Nanobody substitutions against a bacterial biotin/lipoyl attachment protein

The target, a bacterial biotin/lipoyl attachment protein or one domain of it: MATTEVTSEVIGSVWKVEKAAGDALAEGDLIMILESMKMEIPVEAPVAGTLSELKVAPEDSVEEDQVLCLIES

The starting binder, a 124-residue nanobody (VHH): QVQLVESGGGLVQPGGSLRLSCAASGFTVSSYTMAWFRQAPGKEREGVSWLGSRGGVRTYVDSVKDRFTISRHNANNTVYLQMNMLKPEDTAIYYCAARDHLGSFQDESAVDYWGQGTQVTVSS

The predicted pose of the binder on its target:
Amino acid sequence: MATTEVTSEVIGSVWKVEKAAGDALAEGDLIMILESMKMEIPVEAPVAGTLSELKVAPEDSVEEDQVLCLIES
Amino acid sequence: QVQLVESGGGLVQPGGSLRLSCAASGFTVSSYTMAWFRQAPGKEREGVSWLGSRGGVRTYVDSVKDRFTISRHNANNTVYLQMNMLKPEDTAIYYCAARDHLGSFQDESAVDYWGQGTQVTVSS
């Protein structure tokens, strides 16, 4: 059993959140979309598992390397 | 010639800290998924932590979550494992590993390169 931290690669804000805590994820599933410098940046599941925690919500600011969510697999 | 060289192991008391280093040559650590495995006496080698090739993904087994931190320093082509709040159960040989994609790290057959290992012993 392992926990995967999904982090932001950009400084920006959360535009949309497409999944909720408890949702099953397949590798590649869209979790959320960030906005940075007026560009939409998708955040996809890097591994299959369960989305155990969302640490951000729409309109939240995010920093580079900030943990956005946790996946349990 | 690809080479992974671990260092930083040693003897430490319970509750102590160590930082392991994995210096890579022959490839760029940012192009690979870098990982730490460990093998305790009498046990199978297990994956401990993984760092995705471009950043944005860090994985920890539950037994080390919140105590260990994996990181990468691209300028010196080195991966680190900061180990805090060490327990006797963390006693093992720690191996650096590299593979060209993420995926399940329980499958050791997918590892492209292994280091020789560094001993960590947690004992009073």

The site centres on the target's N-terminal stretch, M1 to E9, together with P46, V47 and nearby acidic residues. In the starting model, binder CDR2 and the framework after it run alongside this stretch, with backbone hydrogen bonds from G56, R58, Y60 and D62 to target T7, E5, T3 and M1, respectively. Numbering is sequential along each chain and follows no antibody scheme.

All structures and binding outcomes here are computed, and none comes from an experiment. Each variant is made from, and compared with, the reference: the best design up to that point, initially the starting binder.

L102F, in CDR3, leaves predicted binding about the same and is not kept. The leucine packs against target P46 and V47, and so does the phenylalanine. This hydrophobic patch seems to accept either side chain, with no advantage from the larger ring.

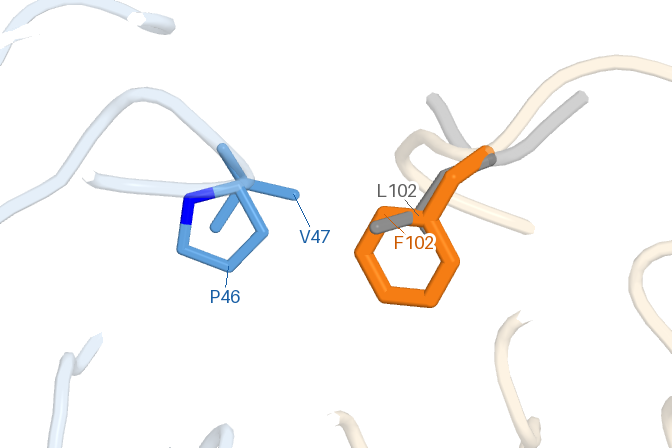
L102F beside target P46 and V47, with the old side chain in gray, the new one in orange and target residues in blue. The close-ups each come from a single predicted structure, whose polar contacts are dashed; a bond that most other predictions lack is treated as absent in the text.

V57H, in CDR2, is predicted to diminish binding. The reference valine rests against target P46, whereas the histidine variant cannot be placed on the target with confidence. A compact, nonpolar side chain probably suits the proline ring better than a larger, polar imidazole.

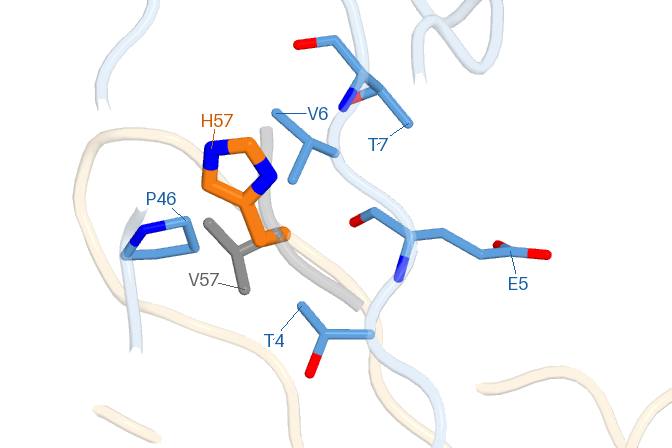
V57H laid onto the earlier design's pose, with target T4, E5, V6, T7 and P46.

The CDR2 substitution T59A is also predicted to diminish binding. Threonine both hydrogen-bonds to target T4 and packs against it. Alanine has no hydroxyl and less surface to offer, which may be why the variant has no reliable modelled position.

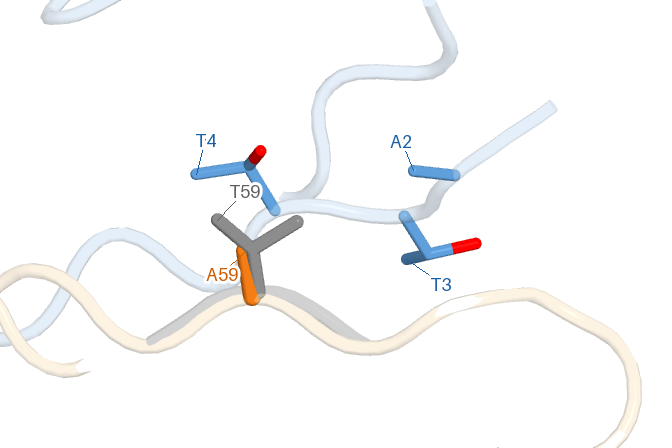
T59A with target A2, T3 and T4.

With R58H, in CDR2, predicted binding is diminished. The arginine holds target E5 through both a backbone hydrogen bond and a salt bridge. Histidine is shorter and mostly uncharged at neutral pH, so it is unlikely to keep the salt bridge, and the modelled complex becomes uncertain.

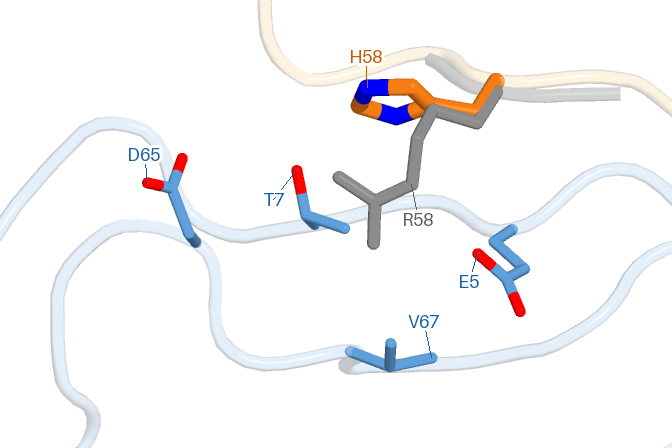
R58H with target E5, T7, D65 and V67.

D112L, in CDR3, is predicted to boost binding and becomes the new reference. Neither aspartate nor leucine makes a consistent contact with the target, so the contacts do not explain the gain. Removing a negative charge may help against an acidic target, or the loop may settle differently.

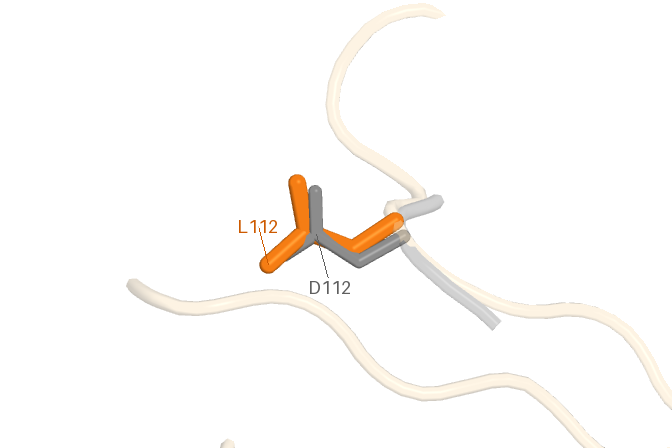
D112L, with no target residue close enough to be drawn.

G55F, in CDR2, is predicted to diminish binding sharply. The glycine only grazes target E9, and with phenylalanine there is no dependable binding geometry. Glycine takes little room and allows backbone angles that other residues resist, and the loop may need either property.

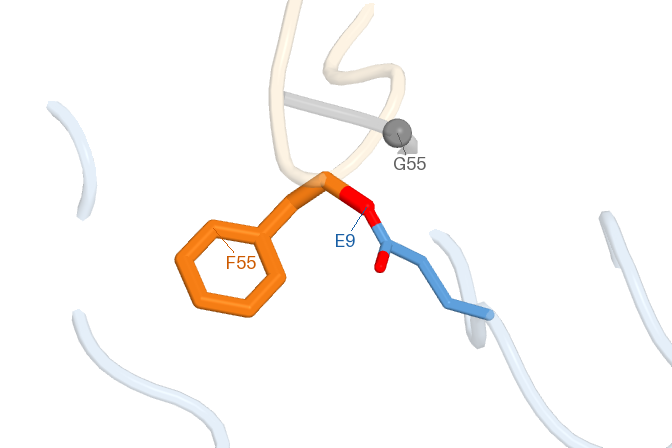
G55F with target E9.

For S104G, in CDR3, the prediction is diminished binding. The serine has no lasting contact with the target, yet the glycine variant is not confidently positioned. No lost contact accounts for this, though added loop flexibility is a possible cause.

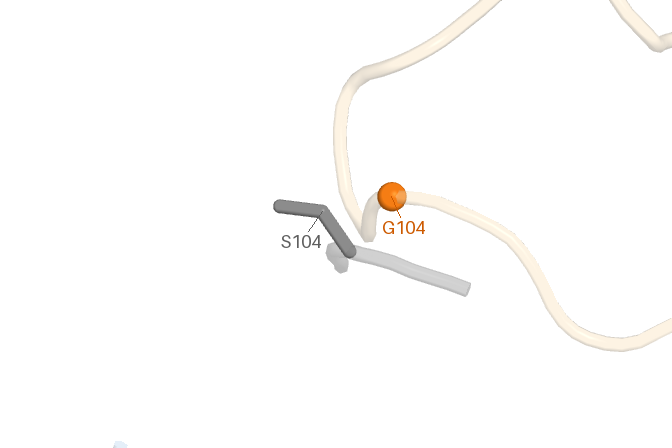
S104G, with no target residue near enough to show.

G55D is predicted to diminish binding greatly. The glycine's faint contact with target E9 again gives way to an uncertain complex. Aspartate could repel E9, but since uncharged phenylalanine also fares badly, the simpler inference is that this position needs glycine itself.

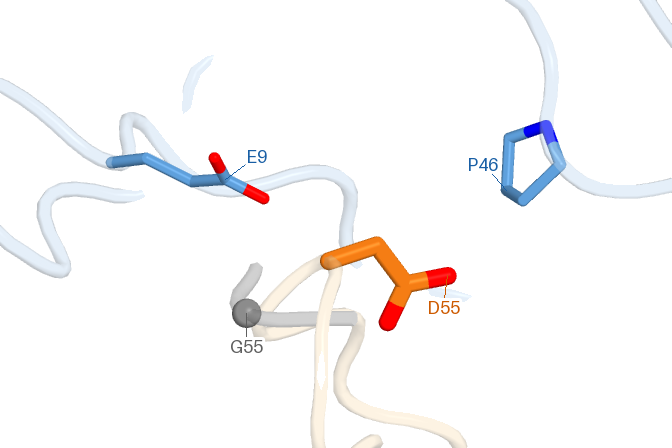
G55D with target E9 and P46.

Predicted binding is greatly diminished by R54D, in CDR2. The arginine only brushes target E9 in this reference, and the aspartate variant finds no clear placement. Reversing the charge near target E9 and E44 plausibly turns attraction into repulsion, which can matter even without close contact.

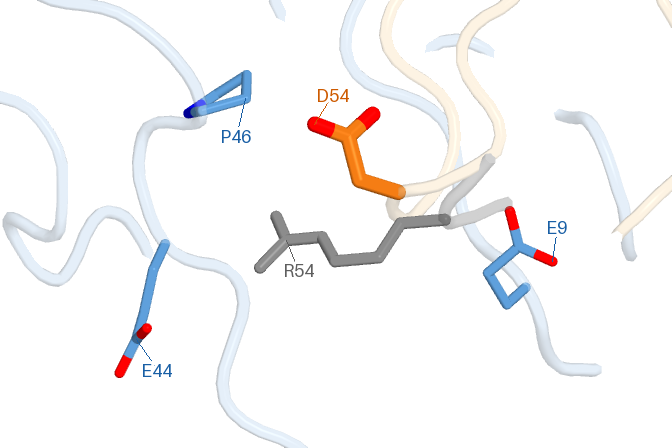
R54D with target E9, E44 and P46.

G56Y, in CDR2, is predicted to boost binding greatly, and it joins D112L in the reference. Glycine offers only backbone hydrogen bonds to target T7. Tyrosine keeps these, packs against target S8, E9 and E64, and hydrogen-bonds to E64. The ring appears to cover surface that glycine leaves bare, while its hydroxyl provides a polar partner for the acidic surroundings.

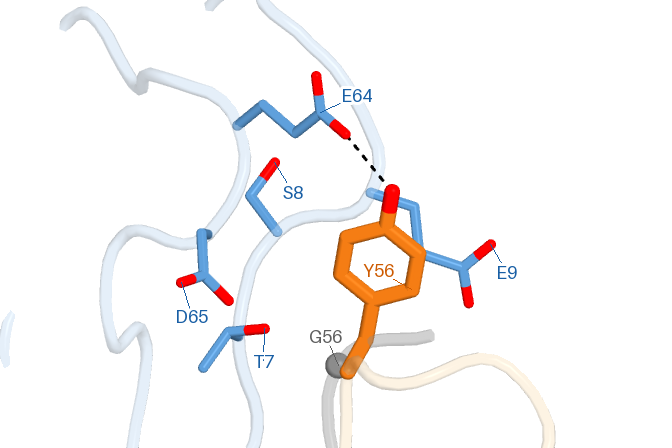
G56Y with target T7, S8, E9, E64 and D65.

S104G, repeated on the reference that now carries Y56, is again predicted to diminish binding. This time the complex can be modelled, and neither serine nor glycine touches the target consistently. The repeat suggests an indirect role for the serine, perhaps in holding the shape of CDR3.

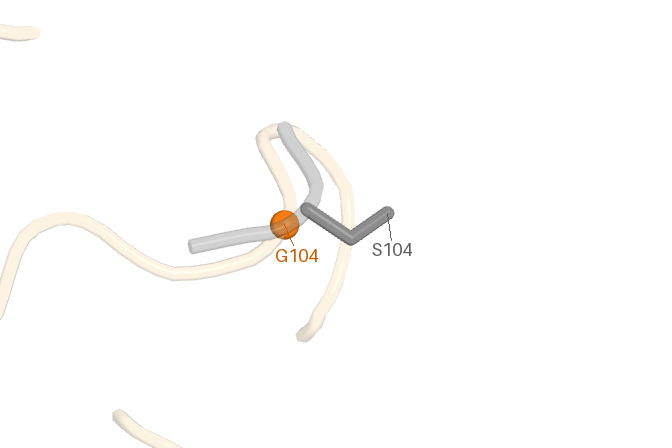
S104G in the Y56 background, with no target residue in drawing range.

H101N, in CDR3, makes little difference to predicted binding, so the histidine stays. Neither residue forms a stable contact with the target, consistent with a position that tolerates this exchange of polar side chains.

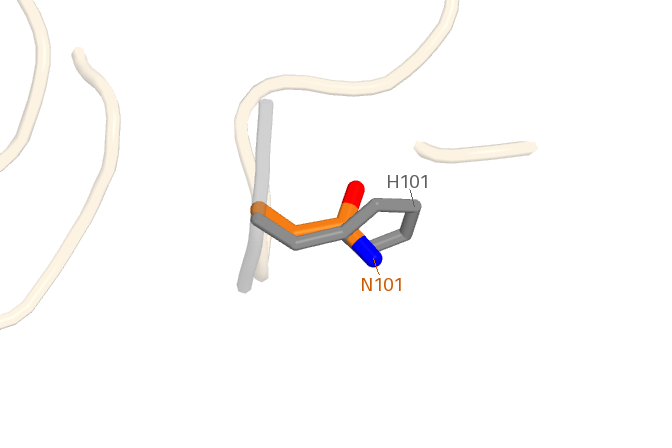
H101N, with no target residue close enough to appear.

T59M is predicted to diminish binding substantially. Threonine's hydrogen bond and packing with target T4 are replaced by a complex of uncertain geometry. Smaller alanine and longer methionine both lose ground, which suggests that the hydroxyl, the short branched shape, or both are needed.

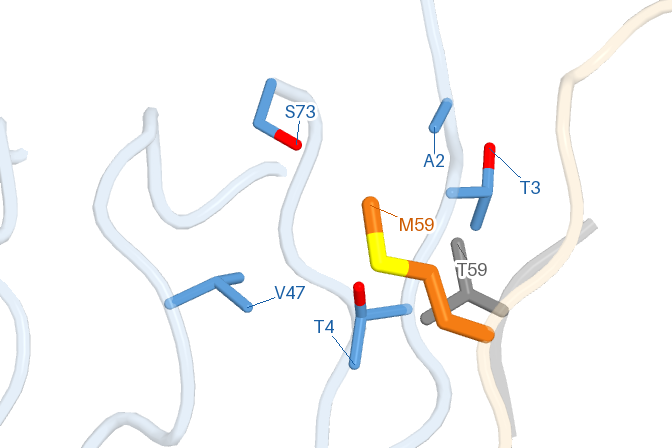
T59M with target A2, T3, T4, V47 and S73.

R58Q brings a large predicted drop in binding. Glutamine can donate hydrogen bonds but has no charge to replace arginine's salt bridge with target E5, and the variant cannot be positioned reliably. As with histidine, polarity alone seems insufficient.

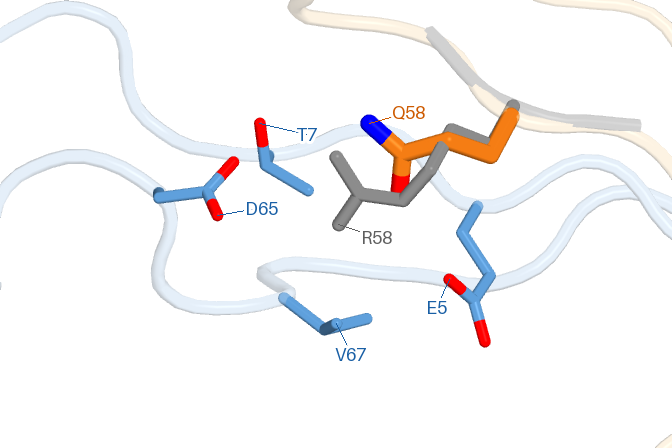
R58Q laid onto the earlier design's pose, with target E5, T7, D65 and V67.

With S53P, in CDR2, predicted binding is essentially unchanged, and the reference keeps its serine. Neither side chain engages the target steadily. The loop apparently accommodates proline's restricted backbone here without benefiting from it.

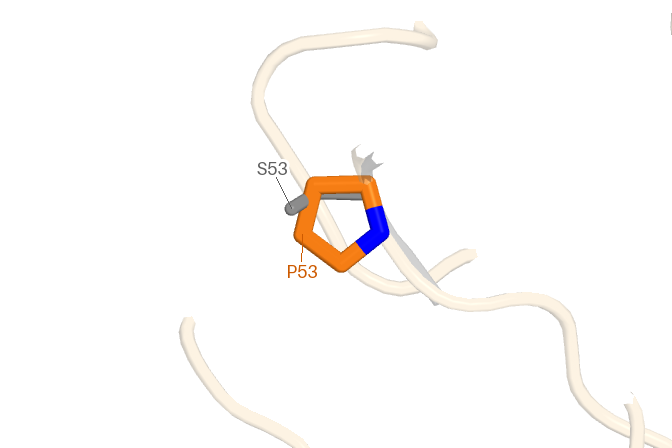
S53P, with no target residue near enough to be drawn.

G52S, also in CDR2, is predicted to boost binding and is carried forward with D112L and G56Y. No persistent target contact appears before or after, so the cause is unclear. Serine is less flexible than glycine and might steady the loop that presents the contacting residues.

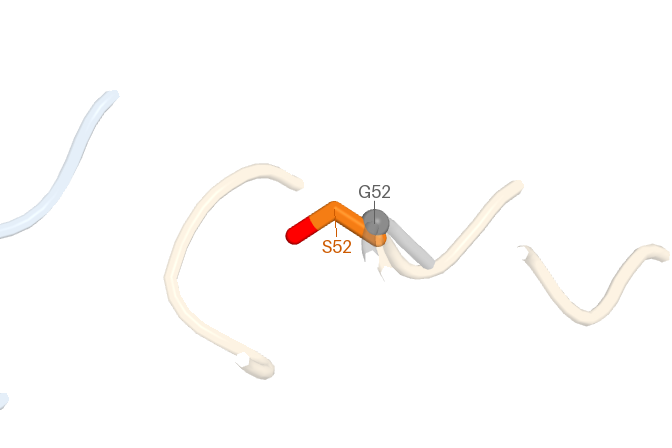
G52S, with no target residue in drawing range.

R58I is predicted to diminish binding severely. Isoleucine is generally comfortable in a strand, but it cannot form arginine's salt bridge with target E5, and no trustworthy complex emerges. Histidine, glutamine and isoleucine all lack arginine's reach and full positive charge, the likeliest shared reason for their losses.

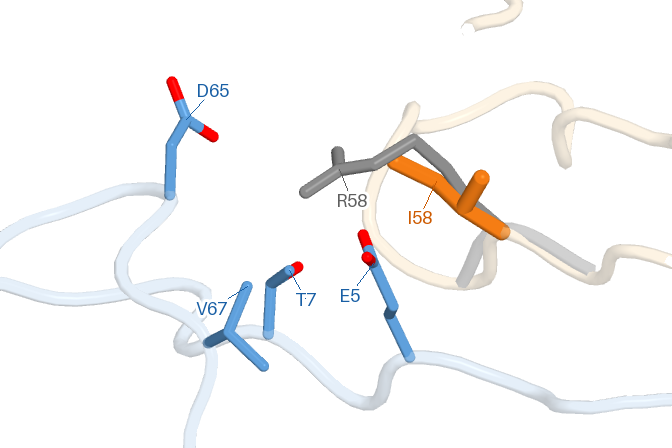
R58I with target E5, T7, D65 and V67.

Y56R is predicted to diminish binding greatly. Arginine preserves the backbone hydrogen bonds to target T7 and the packing on E9, and it forms salt bridges with E64 and D65. It gives up tyrosine's packing on S8 and E64, along with the hydroxyl's hydrogen bond. The ring's fit seems to be worth more than these charge pairs, perhaps because exposed salt bridges compete with water.

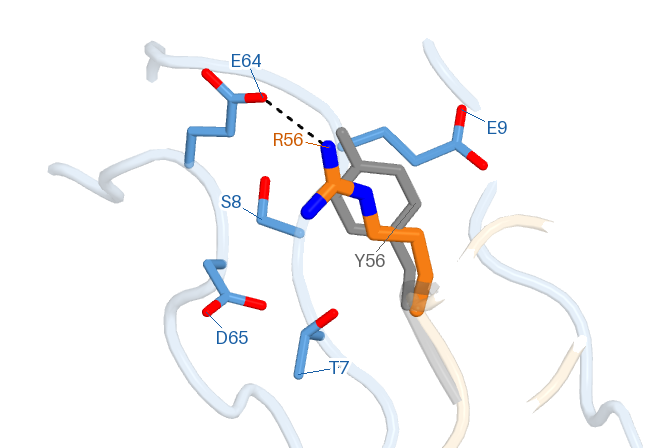
Y56R with target T7, S8, E9, E64 and D65.

R54K has little effect on predicted binding and is not adopted. In the current reference the arginine forms a salt bridge with target E9, whereas lysine makes only glancing contact. Set beside the loss with aspartate, this suggests that the charge in this area matters more than the particular salt bridge.

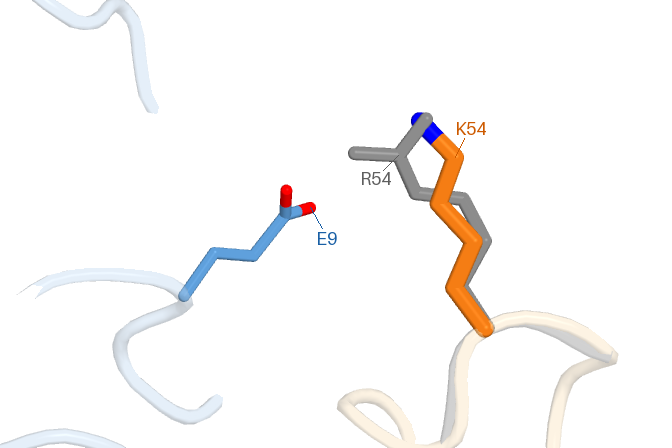
R54K with target E9.

The best design overall carries G52S, G56Y and D112L: QVQLVESGGGLVQPGGSLRLSCAASGFTVSSYTMAWFRQAPGKEREGVSWLSSRGYVRTYVDSVKDRFTISRHNANNTVYLQMNMLKPEDTAIYYCAARDHLGSFQDESAVLYWGQGTQVTVSS

It is predicted to bind far better than the starting binder, and its interface is modelled with confidence. Of the retained substitutions, G56Y gives the largest predicted gain and is the only one whose side chain makes steady target contacts.

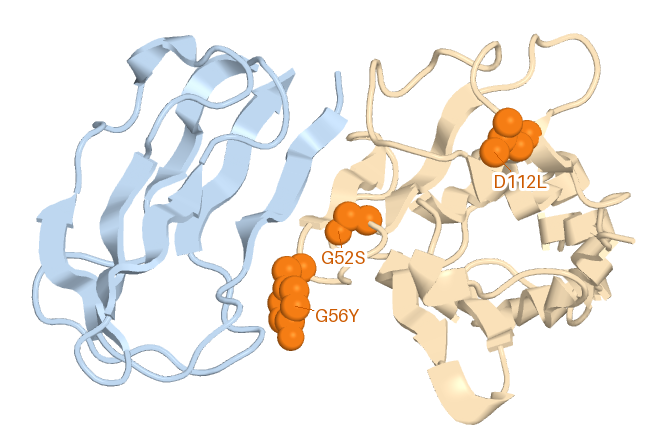
The whole final complex, with the target in pale blue, the binder in pale orange and side chains that differ from the start as orange spheres.

Against this target, the predictions favor a binder that pairs its backbone with the N-terminal stretch, using positions 56, 58, 60 and 62 to meet target T7, E5, T3 and M1. Along that run they favor tyrosine at 56 to cover target S8, E9 and E64, a compact hydrophobic valine at 57 against P46, arginine at 58 for E5, and threonine at 59 for T4. In the final model, binder D62 also hydrogen-bonds to target T3, K65 forms a salt bridge with E5, and F105 packs on A2, though none of these is varied here.

Around this core, the predictions favor arginine or lysine at binder position 54 and glycine at 55. Serine at 52 and 104 and leucine at 112 are preferred for reasons the contacts leave open, while 53, 101 and 102 tolerate the substitutions tried. The changes to avoid are a negative charge at 54, replacing G55 or T59, histidine at 57, losing the charge at 58, and glycine at 104. Positive charge is not favored everywhere on this acidic surface: at 56, the predictions strongly prefer tyrosine's ring and hydroxyl to arginine's salt bridges.